# Reading an interface: a nanobody against a rice lipoxygenase PLAT domain

The target is the PLAT domain of putative lipoxygenase 5 from Oryza sativa subsp. japonica: ARAVVTVRRRRKEDAKDRFAEQLDALADRVGRSVLLELVSTETDPRKGTPKKSKPSALVGWFDKKDVKAERVVYTAEFAVDAGFGEPGAVTVLNRHQREFYIESIVVEGFPTGPAHFTCNSWVQPTRVSRDRRVFFS

The starting binder is a 125-residue nanobody: QVQLQESGGGLVQPGGSLRLSCAASGFTFSSSMASWVRQAPGEGREWVSYIHWSVGIAYYADSVKGRFTIARDNVKNTLYLLMDSLKSDDTAVYYCAREIWQISPTQLWEPKLVWGQGTQVTVSS

Structure prediction before any mutation:
């Protein structure tokens, strides 16, 4: 399965905290910048809580000069088995130094077709807010 | 099995316009990414444009920015390339390629890259 995340860049990202930009670029290279989990509509019978995927990091589709564009698409790949069920929620943990704005998340690769998660939200860094953001379909 | 069929190519004068279409047929599937790739005589393949199907966000090669527009129609399951201000350098066979989700024989939906047969675009005075 794949999460397709549309991120809207702030115009003021061109105005600088270049140190924070360098730290975020380093985090991106090691796959630790932003972590997603898929949450199933089905409950894990052993735990009594919804099934969750392993966390997966957002990666850039084609590392291109268009990173300056107002909207950028990032993806996360998930290895979920047939018993996972359908995605009912997506969690987001922002390990960057700076907040970023998620416009939408679309989860692909499930039998019922793409699942759409409207976000239109700023996601704060973990140093500002420790809570994971949760988006429901 | 999914099949892609391009159409809309032809001969056009410099400065002219064309609209390429790529219709998909076959089993039920969903798309992840779709793209146009071209190949001029004696050259390798060059990525022209691609679009994330679900969100409609598109990217373009520098050589075509501002002149070409990629679009998709989810209802008709068709990919388009609108080409304006055509130049002789745009002469090529244009292929559509789509990454689609298709069920594997053994388990999960897996992404698969599918290519069309190509359509010739010739820009000549």
């Amino acid at each position: 399965a794949r999460a397709v995340v549309t991120v809207r860049r702030r115009r003021k990202e061109d105005a600088k905290d270049r140190f924070a930009e360098q730290l975020d670029a380093l985090a991106d290279r090691v796959g630790r910048s932003v972590l997603l989990e898929l949450v199933s509509t089905e409950t894990d019978p052993r735990k009594g809580t919804p099934k969750k995927s392993k966390p997966s990091a957002l990666v850039g589709w084609f590392d291109k000069k268009d990173v300056k564009a107002e909207r950028v698409v990032y993806t996360a790949e998930f290895a979920v088995d047939a018993g996972f069920g359908e995605p009912g929620a997506v969690t987001v943990l922002n390990r960057h130094q700076r907040e970023f704005y998620i416009e939408s998340i679309v989860v692909e690769g499930f039998p019922t077709g793409p699942a759409h998660f409207t976000c239109n939200s700023w996601v704060q860094p973990t140093r500002v807010s420790r809570d994971r953001r949760v988006f429901f379909s | 099995q999914v099949q892609l069929q391009e159409s809309g190519g032809g001969l056009v004068q410099p400065g002219g316009s064309l609209r390429l279409s790529c219709a998909a047929s076959g089993f039920t599937f969903s798309s992840s990414m779709a793209s146009w790739v071209r190949q001029a005589p004696g050259e390798g393949r060059e990525w022209v444009s691609y679009i994330h199907w679900s969100v409609g966000i598109a990217y373009y090669a520098d050589s075509v920015k501002g002149r070409f527009t990629i679009a998709r129609d989810n209802v008709k399951n068709t990919l388009y390339l609108l080409m304006d201000s055509l130049k002789s350098d745009d002469t090529a066979v244009y292929y559509c390629a789509r990454e689609i989700w298709q069920i594997s024989p053994t388990q999960l939906w897996e992404p698969k890259l599918v290519w069309g047969q190509g359509t010739q675009v010739t820009v000549s005075s």

The site spans target strands carrying Ala1, Arg2, Val4, Val73, Val80 and Glu108, a helical Ala82, and the loop from Gly109 to Pro114. All three binding loops of the nanobody, CDR1 to CDR3, reach it. Numbering is sequential along each chain and follows no antibody scheme.

Every structure and binding effect here is computed, not measured. Each round mutates the best binder so far, the incumbent, which is replaced only when a variant improves on it.

## 1. S31G, M33W, Q107G

In CDR1, Ser31 grazes target Glu108 and Met33 rests on target Trp61; CDR3's Gln107 has no steady partner. Are S31G, M33W and Q107G tolerated without loss of affinity?

Yes, predicted affinity is about unchanged, and the incumbent stays. Trp33 only brushes target Arg2, while binder Phe29 gains target Gly113, so losses and gains may cancel.

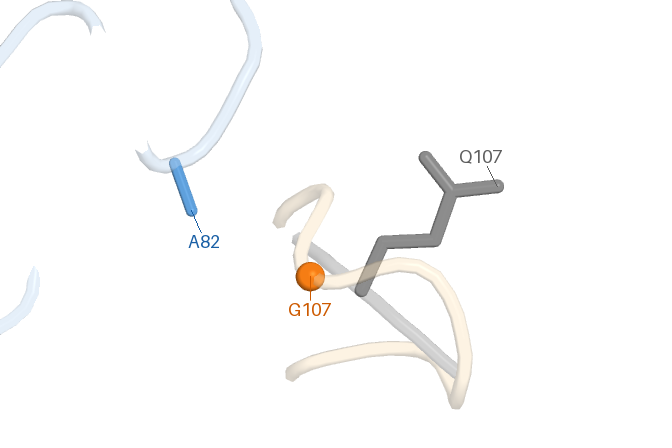
Q107G beside target Ala82, with the old side chain gray, the new orange and the target blue. The close-ups each come from a single predicted structure, whose polar contacts are dashed; the description keeps to bonds found in a majority of the models.

## 2. S32G, W109L

CDR1's Ser32 hydrogen-bonds to target Arg2 and Glu108, and CDR3's Trp109 lies against target Gly109 and Pro111. Might the S32G, W109L variant bind more poorly?

Yes, poorer binding is expected, and the pair is dropped. The model finds no reliable placement, so contacts cannot explain the loss.

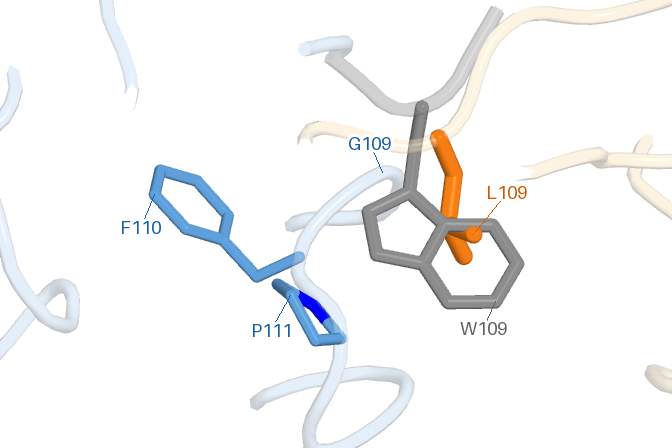
W109L near target Gly109, Phe110 and Pro111.

## 3. S32G, M33W, W109L

Take that pair again and also replace Met33, the partner of target Trp61. If S32G, M33W and W109L were the only differences from the incumbent, would binding remain the same?

No, it is predicted to increase, and all three carry forward. Gly32's backbone bonds to target Glu108, Trp33 covers target Trp61, Phe62 and Val73, and Leu109 adds target Phe110. Only M33W separates this from round 2, so it makes the difference here, perhaps by steadying the pose.

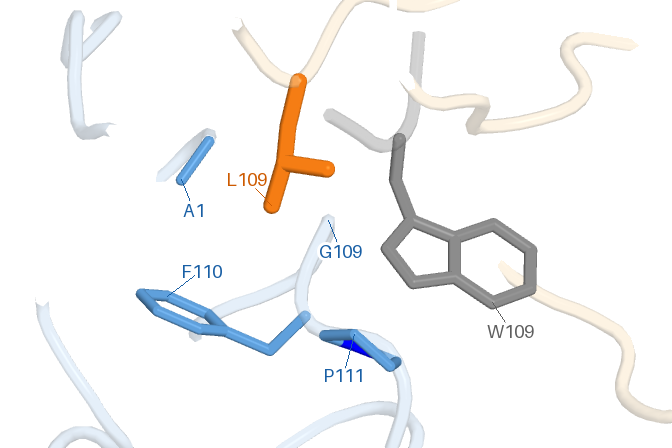
W109L with target Ala1 and Gly109 to Pro111.

## 4. H52F, L109Y

CDR2's His52 touches target Val4 and hydrogen-bonds to Glu108; binder Leu109 lines the target loop. True or false: would H52F with L109Y cost some binding?

False; predicted binding is retained, though the incumbent stands. Phe52 spreads onto target Trp61, Val73 and Thr75, and Tyr109 adds target Ala82. Broader packing may offset the lost hydrogen bond.

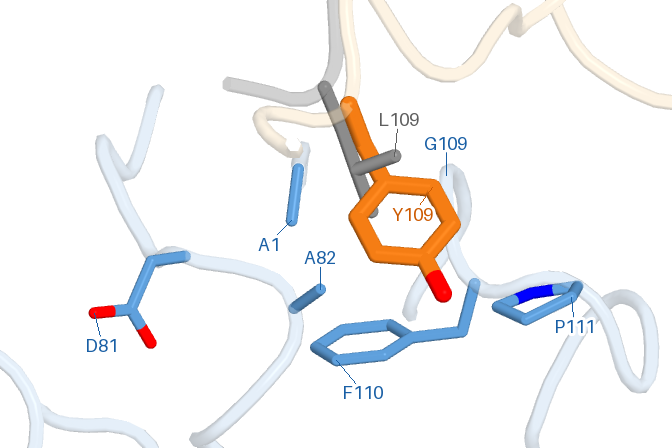
L109Y among target Ala82, Gly109, Phe110 and Pro111.

## 5. W33F

Binder Trp33 sits against target Trp61, Phe62 and Val73. What is your estimate: does W33F improve, impair or maintain binding?

It likely maintains binding, by the model's account, and is not kept. Phe33 meets target Arg2, Trp61 and Thr75, suggesting that tryptophan's double ring is dispensable.

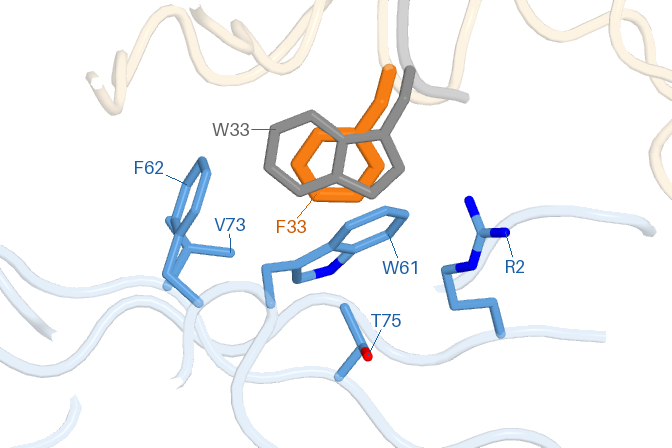
W33F with target Arg2, Trp61, Phe62, Val73 and Thr75.

## 6. W33P

Stay with Trp33 and its largely aromatic patch. Would W33P disrupt binding?

Yes, predicted binding is severely disrupted, and no convincing pose emerges. Proline restricts the backbone and lacks an amide hydrogen, so it may distort CDR1.

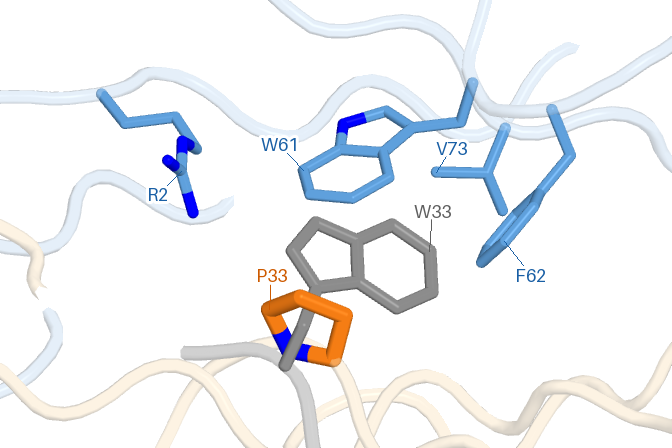
W33P near target Arg2, Trp61, Phe62 and Val73.

## 7. F29S, H52Y, L109P

CDR1's Phe29 touches target Gly113, His52 meets target Val4 and Glu108, and Leu109 follows the target loop. Are F29S, H52Y and L109P tolerated?

Yes, with modelled affinity about level, so nothing is adopted. Ser29 loses contact, Tyr52 moves to target Val73 and Thr75, and Pro109 keeps leucine's partners. New contacts with target Lys64 may compensate.

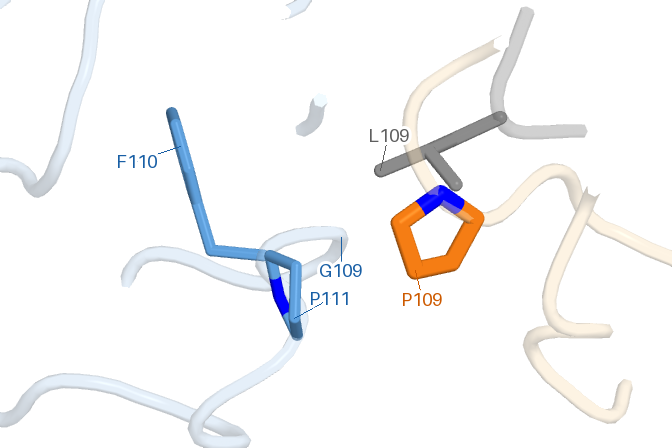
L109P by target Gly109 to Pro111, with the old binder laid onto the new pose.

## 8. S31G, Q107N, L109W

Ser31 rests on target Pro114, Gln107 skims target Ala82, and Leu109 covers target Gly109 to Pro111. Might S31G, Q107N and L109W together bind more poorly?

Yes, weaker binding is expected. Asn107 and Trp109 form backbone hydrogen bonds to the target, but binder Tyr59 loses its bond to target Val73 and CDR1 loosens from the target loop. Those losses may outweigh the gains.

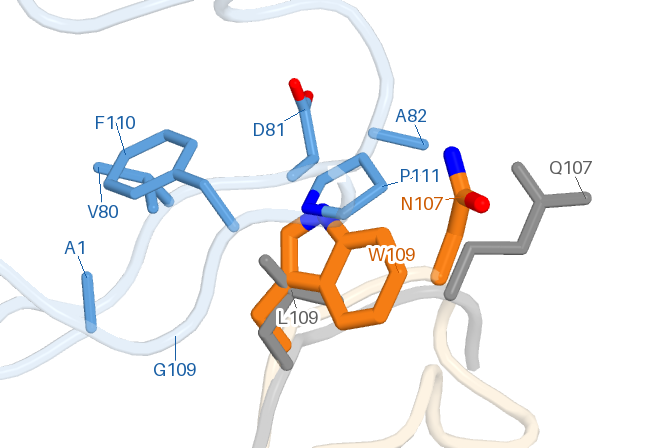
L109W and Q107N with target Ala1, Val80, Ala82 and Pro111.

## 9. Q102G, Q107G

In CDR3, Gln102 has no lasting contact and Gln107 hardly reaches target Ala82. With Q102G and Q107G as the only differences, would binding remain the same?

No, computed binding increases, and both glycines join the incumbent. They touch little themselves, but binder Leu108 gains target Ala79 and Val80, and Leu109 pairs its backbone with target Ala1. Added flexibility may let CDR3 settle closer.

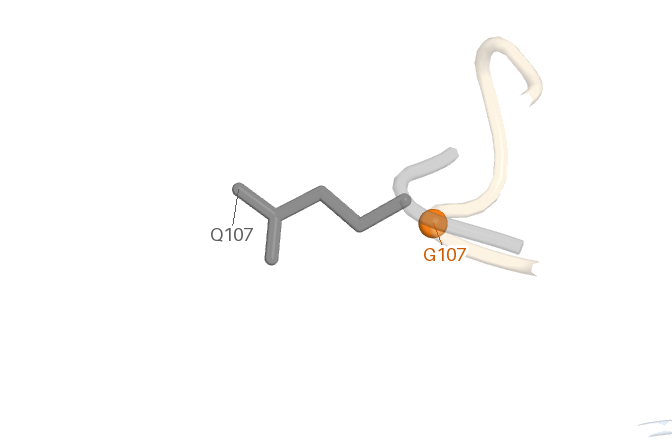
Q107G, with no target residue close enough to draw.

## 10. W101L, G107R, L109I

CDR3's Trp101 spans target Ala1, Arg2, Glu108 and Gly109. Gly107 brushes target Val80 to Ala82, and Leu109 bonds to the backbones of target Ala1 and Val80. True or false: would W101L, G107R and L109I cost binding?

True, and the predicted loss is large. The pose shifts, Arg107 takes over the backbone bonds, and Leu101 scarcely reaches the target. Losing the broad ring is a plausible cause, though three mutations share suspicion.

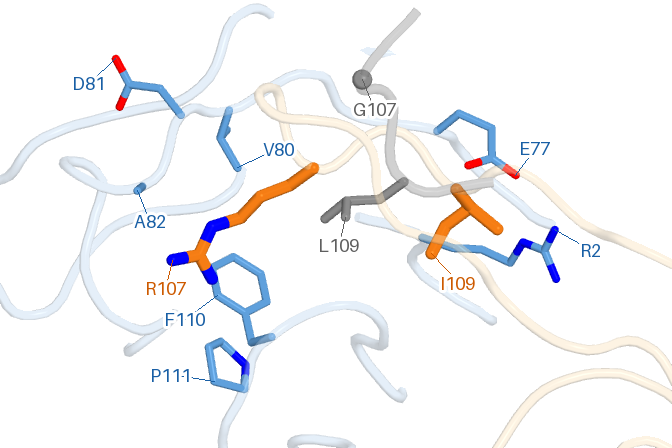
L109I and G107R near target Arg2, Val80 and Phe110, with the old binder overlaid on the new pose.

## 11. V55L, W101H, L108V

CDR2's Val55 lightly touches the strands around target Val4, Trp101 covers target Arg2 and its surroundings, and Leu108 lies along target Ala79 to Asp81. Would you expect V55L, W101H and L108V to improve, impair or maintain binding?

They are predicted to impair it greatly. Without a dependable pose, contacts cannot divide the blame.

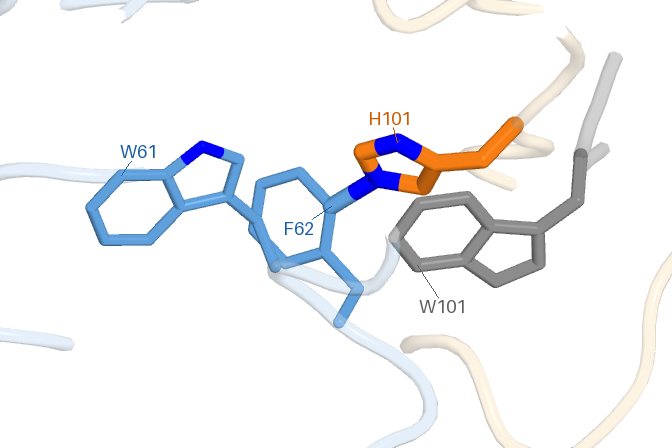
W101H near target Trp61 and Phe62, with the old binder superimposed on the new pose.

## 12. F29S, L108I

Phe29 leans on target Thr112 and Gly113, and Leu108 on target Ala79 to Asp81. Would F29S with L108I disrupt binding?

Yes, modelled binding falls. Ile108 keeps the same partners, but Ser29 disengages and binder Leu109 loses some packing. Either mutation could matter, especially as F29S was tolerated in round 7's combination.

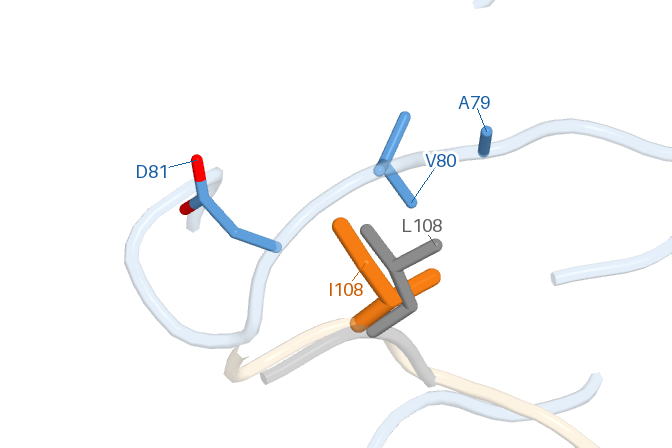
L108I against target Ala79, Val80 and Asp81.

## 13. W101H

Return to Trp101, lying across target Ala1, Arg2, Glu108 and Gly109. Is W101H alone tolerated without loss of affinity?

No, predicted affinity drops sharply. His101 merely grazes target Glu108 and Gly109. A smaller, more polar ring apparently cannot bridge these two target segments, which also fits rounds 10 and 11.

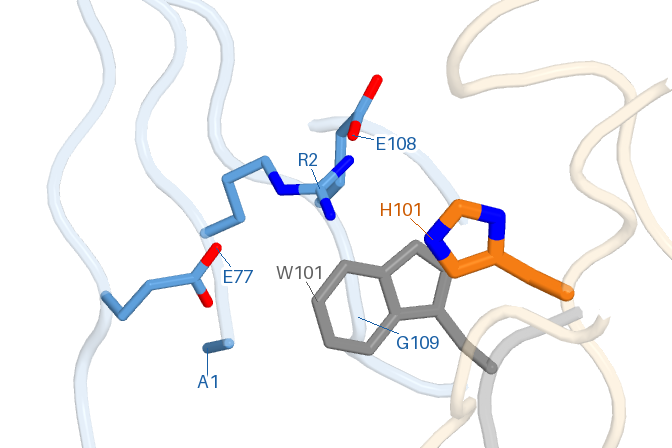
W101H with target Ala1, Arg2, Glu108 and Gly109.

## 14. G32S

Binder Gly32 bonds through its backbone to target Glu108. Might G32S, restoring the starting residue, be expected to bind more poorly?

Yes, far poorer binding is expected. Ser32 hydrogen-bonds to target Arg2 and Glu108 again, yet CDR1 loses its packing on target Thr112 to Pro114. Glycine may permit a loop shape worth more than serine's bonds.

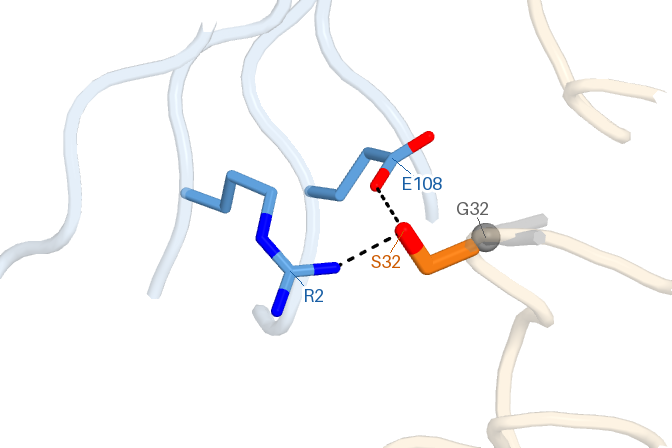
G32S beside target Arg2 and Glu108.

## 15. W33V

Binder Trp33 now contacts target Trp61 and Val73. If W33V were the only difference, would binding stay the same?

No, it is predicted to rise, and Val33 carries forward. Valine only skims target Arg2, but binder His52 gains target Val73 and binder Ser54 gains target Val106. Bulk seems unnecessary in this background, and a compact residue without proline's constraints may let CDR2 approach.

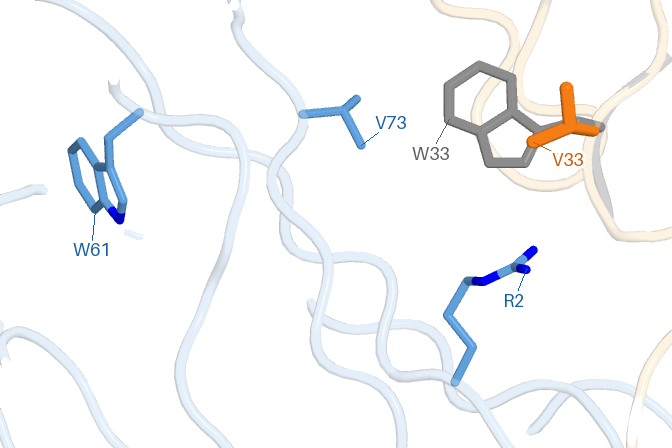
W33V near target Arg2, Trp61 and Val73.

## 16. F29Y, L109R

Phe29 covers target Thr112 to Pro114, while Leu109 nestles between the segments carrying target Val80 and Phe110. True or false: would F29Y with L109R cost binding?

False; computed binding is similar, and the incumbent remains. Tyr29 bonds to the backbone of target Phe110. Arg109 preserves the backbone pairing with target Ala1 and Val80, which may explain why such a different side chain fits.

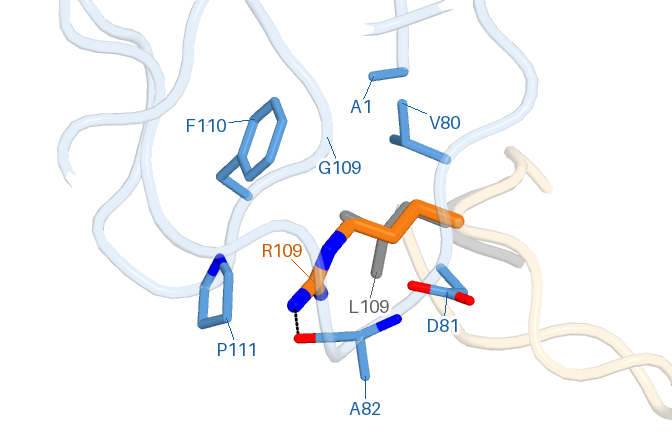
L109R among target Ala1, Val80, Ala82 and Phe110.

## 17. V33F, I103L, L109W

Val33 just reaches target Arg2, CDR3's Ile103 brushes target Ala82, and Leu109 pairs with target Ala1 and Val80. Your estimate: do V33F, I103L and L109W improve, impair or maintain binding?

They likely impair it, the model indicates. Trp109 keeps leucine's contacts and Phe33 meets target Arg2 and Thr75, but binder His52 leaves target Val73. Added bulk may unsettle neighbors, though no mutation is isolated.

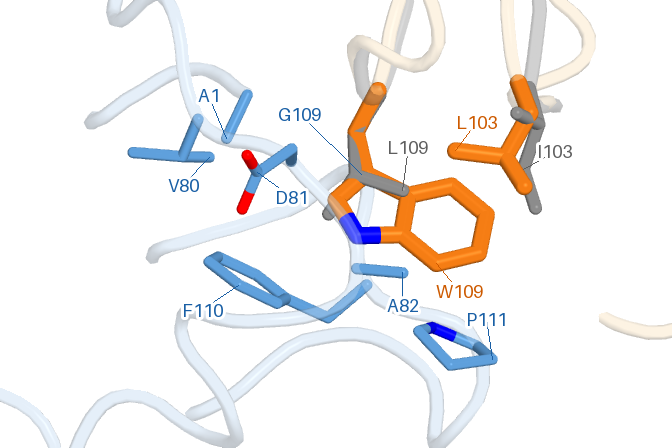
L109W and I103L with target Ala1, Val80, Ala82 and Phe110.

## 18. S31K, W101D

Ser31 rests on target Glu108, and Trp101 bridges that residue and target Arg2. Would S31K with W101D disrupt binding?

Yes, predicted binding suffers heavily, with no trustworthy pose. The new charges look complementary on paper, but probably cannot replace tryptophan's broad surface.

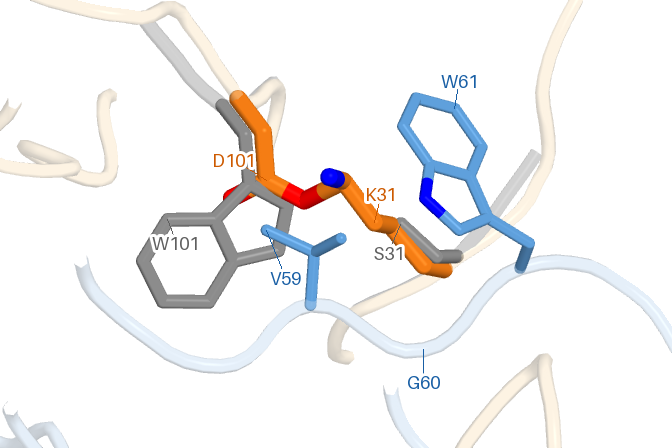
S31K and W101D near target Val59 to Trp61, with the old binder laid onto the new pose.

## The resulting design and its lessons

The best design is that of round 15, carrying S32G, M33V, Q102G, Q107G and W109L, and it is predicted to bind far better than the start.

Its sequence is: QVQLQESGGGLVQPGGSLRLSCAASGFTFSSGVASWVRQAPGEGREWVSYIHWSVGIAYYADSVKGRFTIARDNVKNTLYLLMDSLKSDDTAVYYCAREIWGISPTGLLEPKLVWGQGTQVTVSS

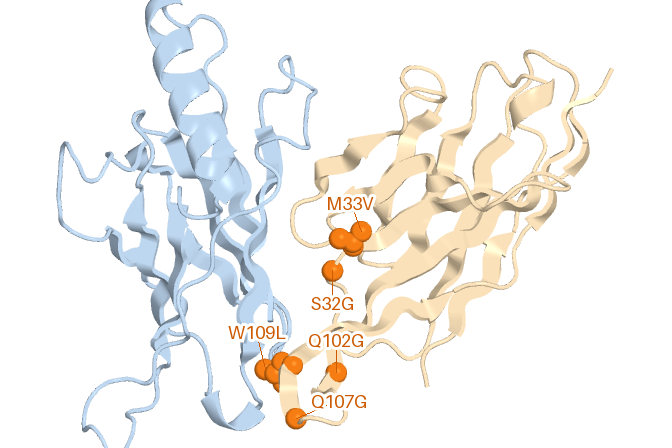
The whole final complex, with the target pale blue, the binder pale orange and side chains that differ from the start as orange spheres.

What does this target want? The predictions favor tryptophan at binder position 101, spanning target Ala1, Arg2, Glu108 and Gly109, and glycine at 32, offering its backbone to target Glu108. They favor glycines at 102 and 107 together, with Leu108 along target Ala79 to Asp81 and Leu109 paired to the backbones of target Ala1 and Val80. Position 109 accepts varied side chains in combination, although both variants restoring tryptophan fare worse.

Around this core, an aromatic residue at binder position 29 covers the target loop, and compact valine suits 33. Binder Glu99 forms a salt bridge with target Arg2, while binder Ile57 and Tyr59 hold target Val73, though these three go untested.

The predictions argue against smaller or charged residues at 101, serine at 32 once the surrounding mutations are in place, and proline at 33. They also caution against prizing a new hydrogen bond when the neighboring residues lose their fit.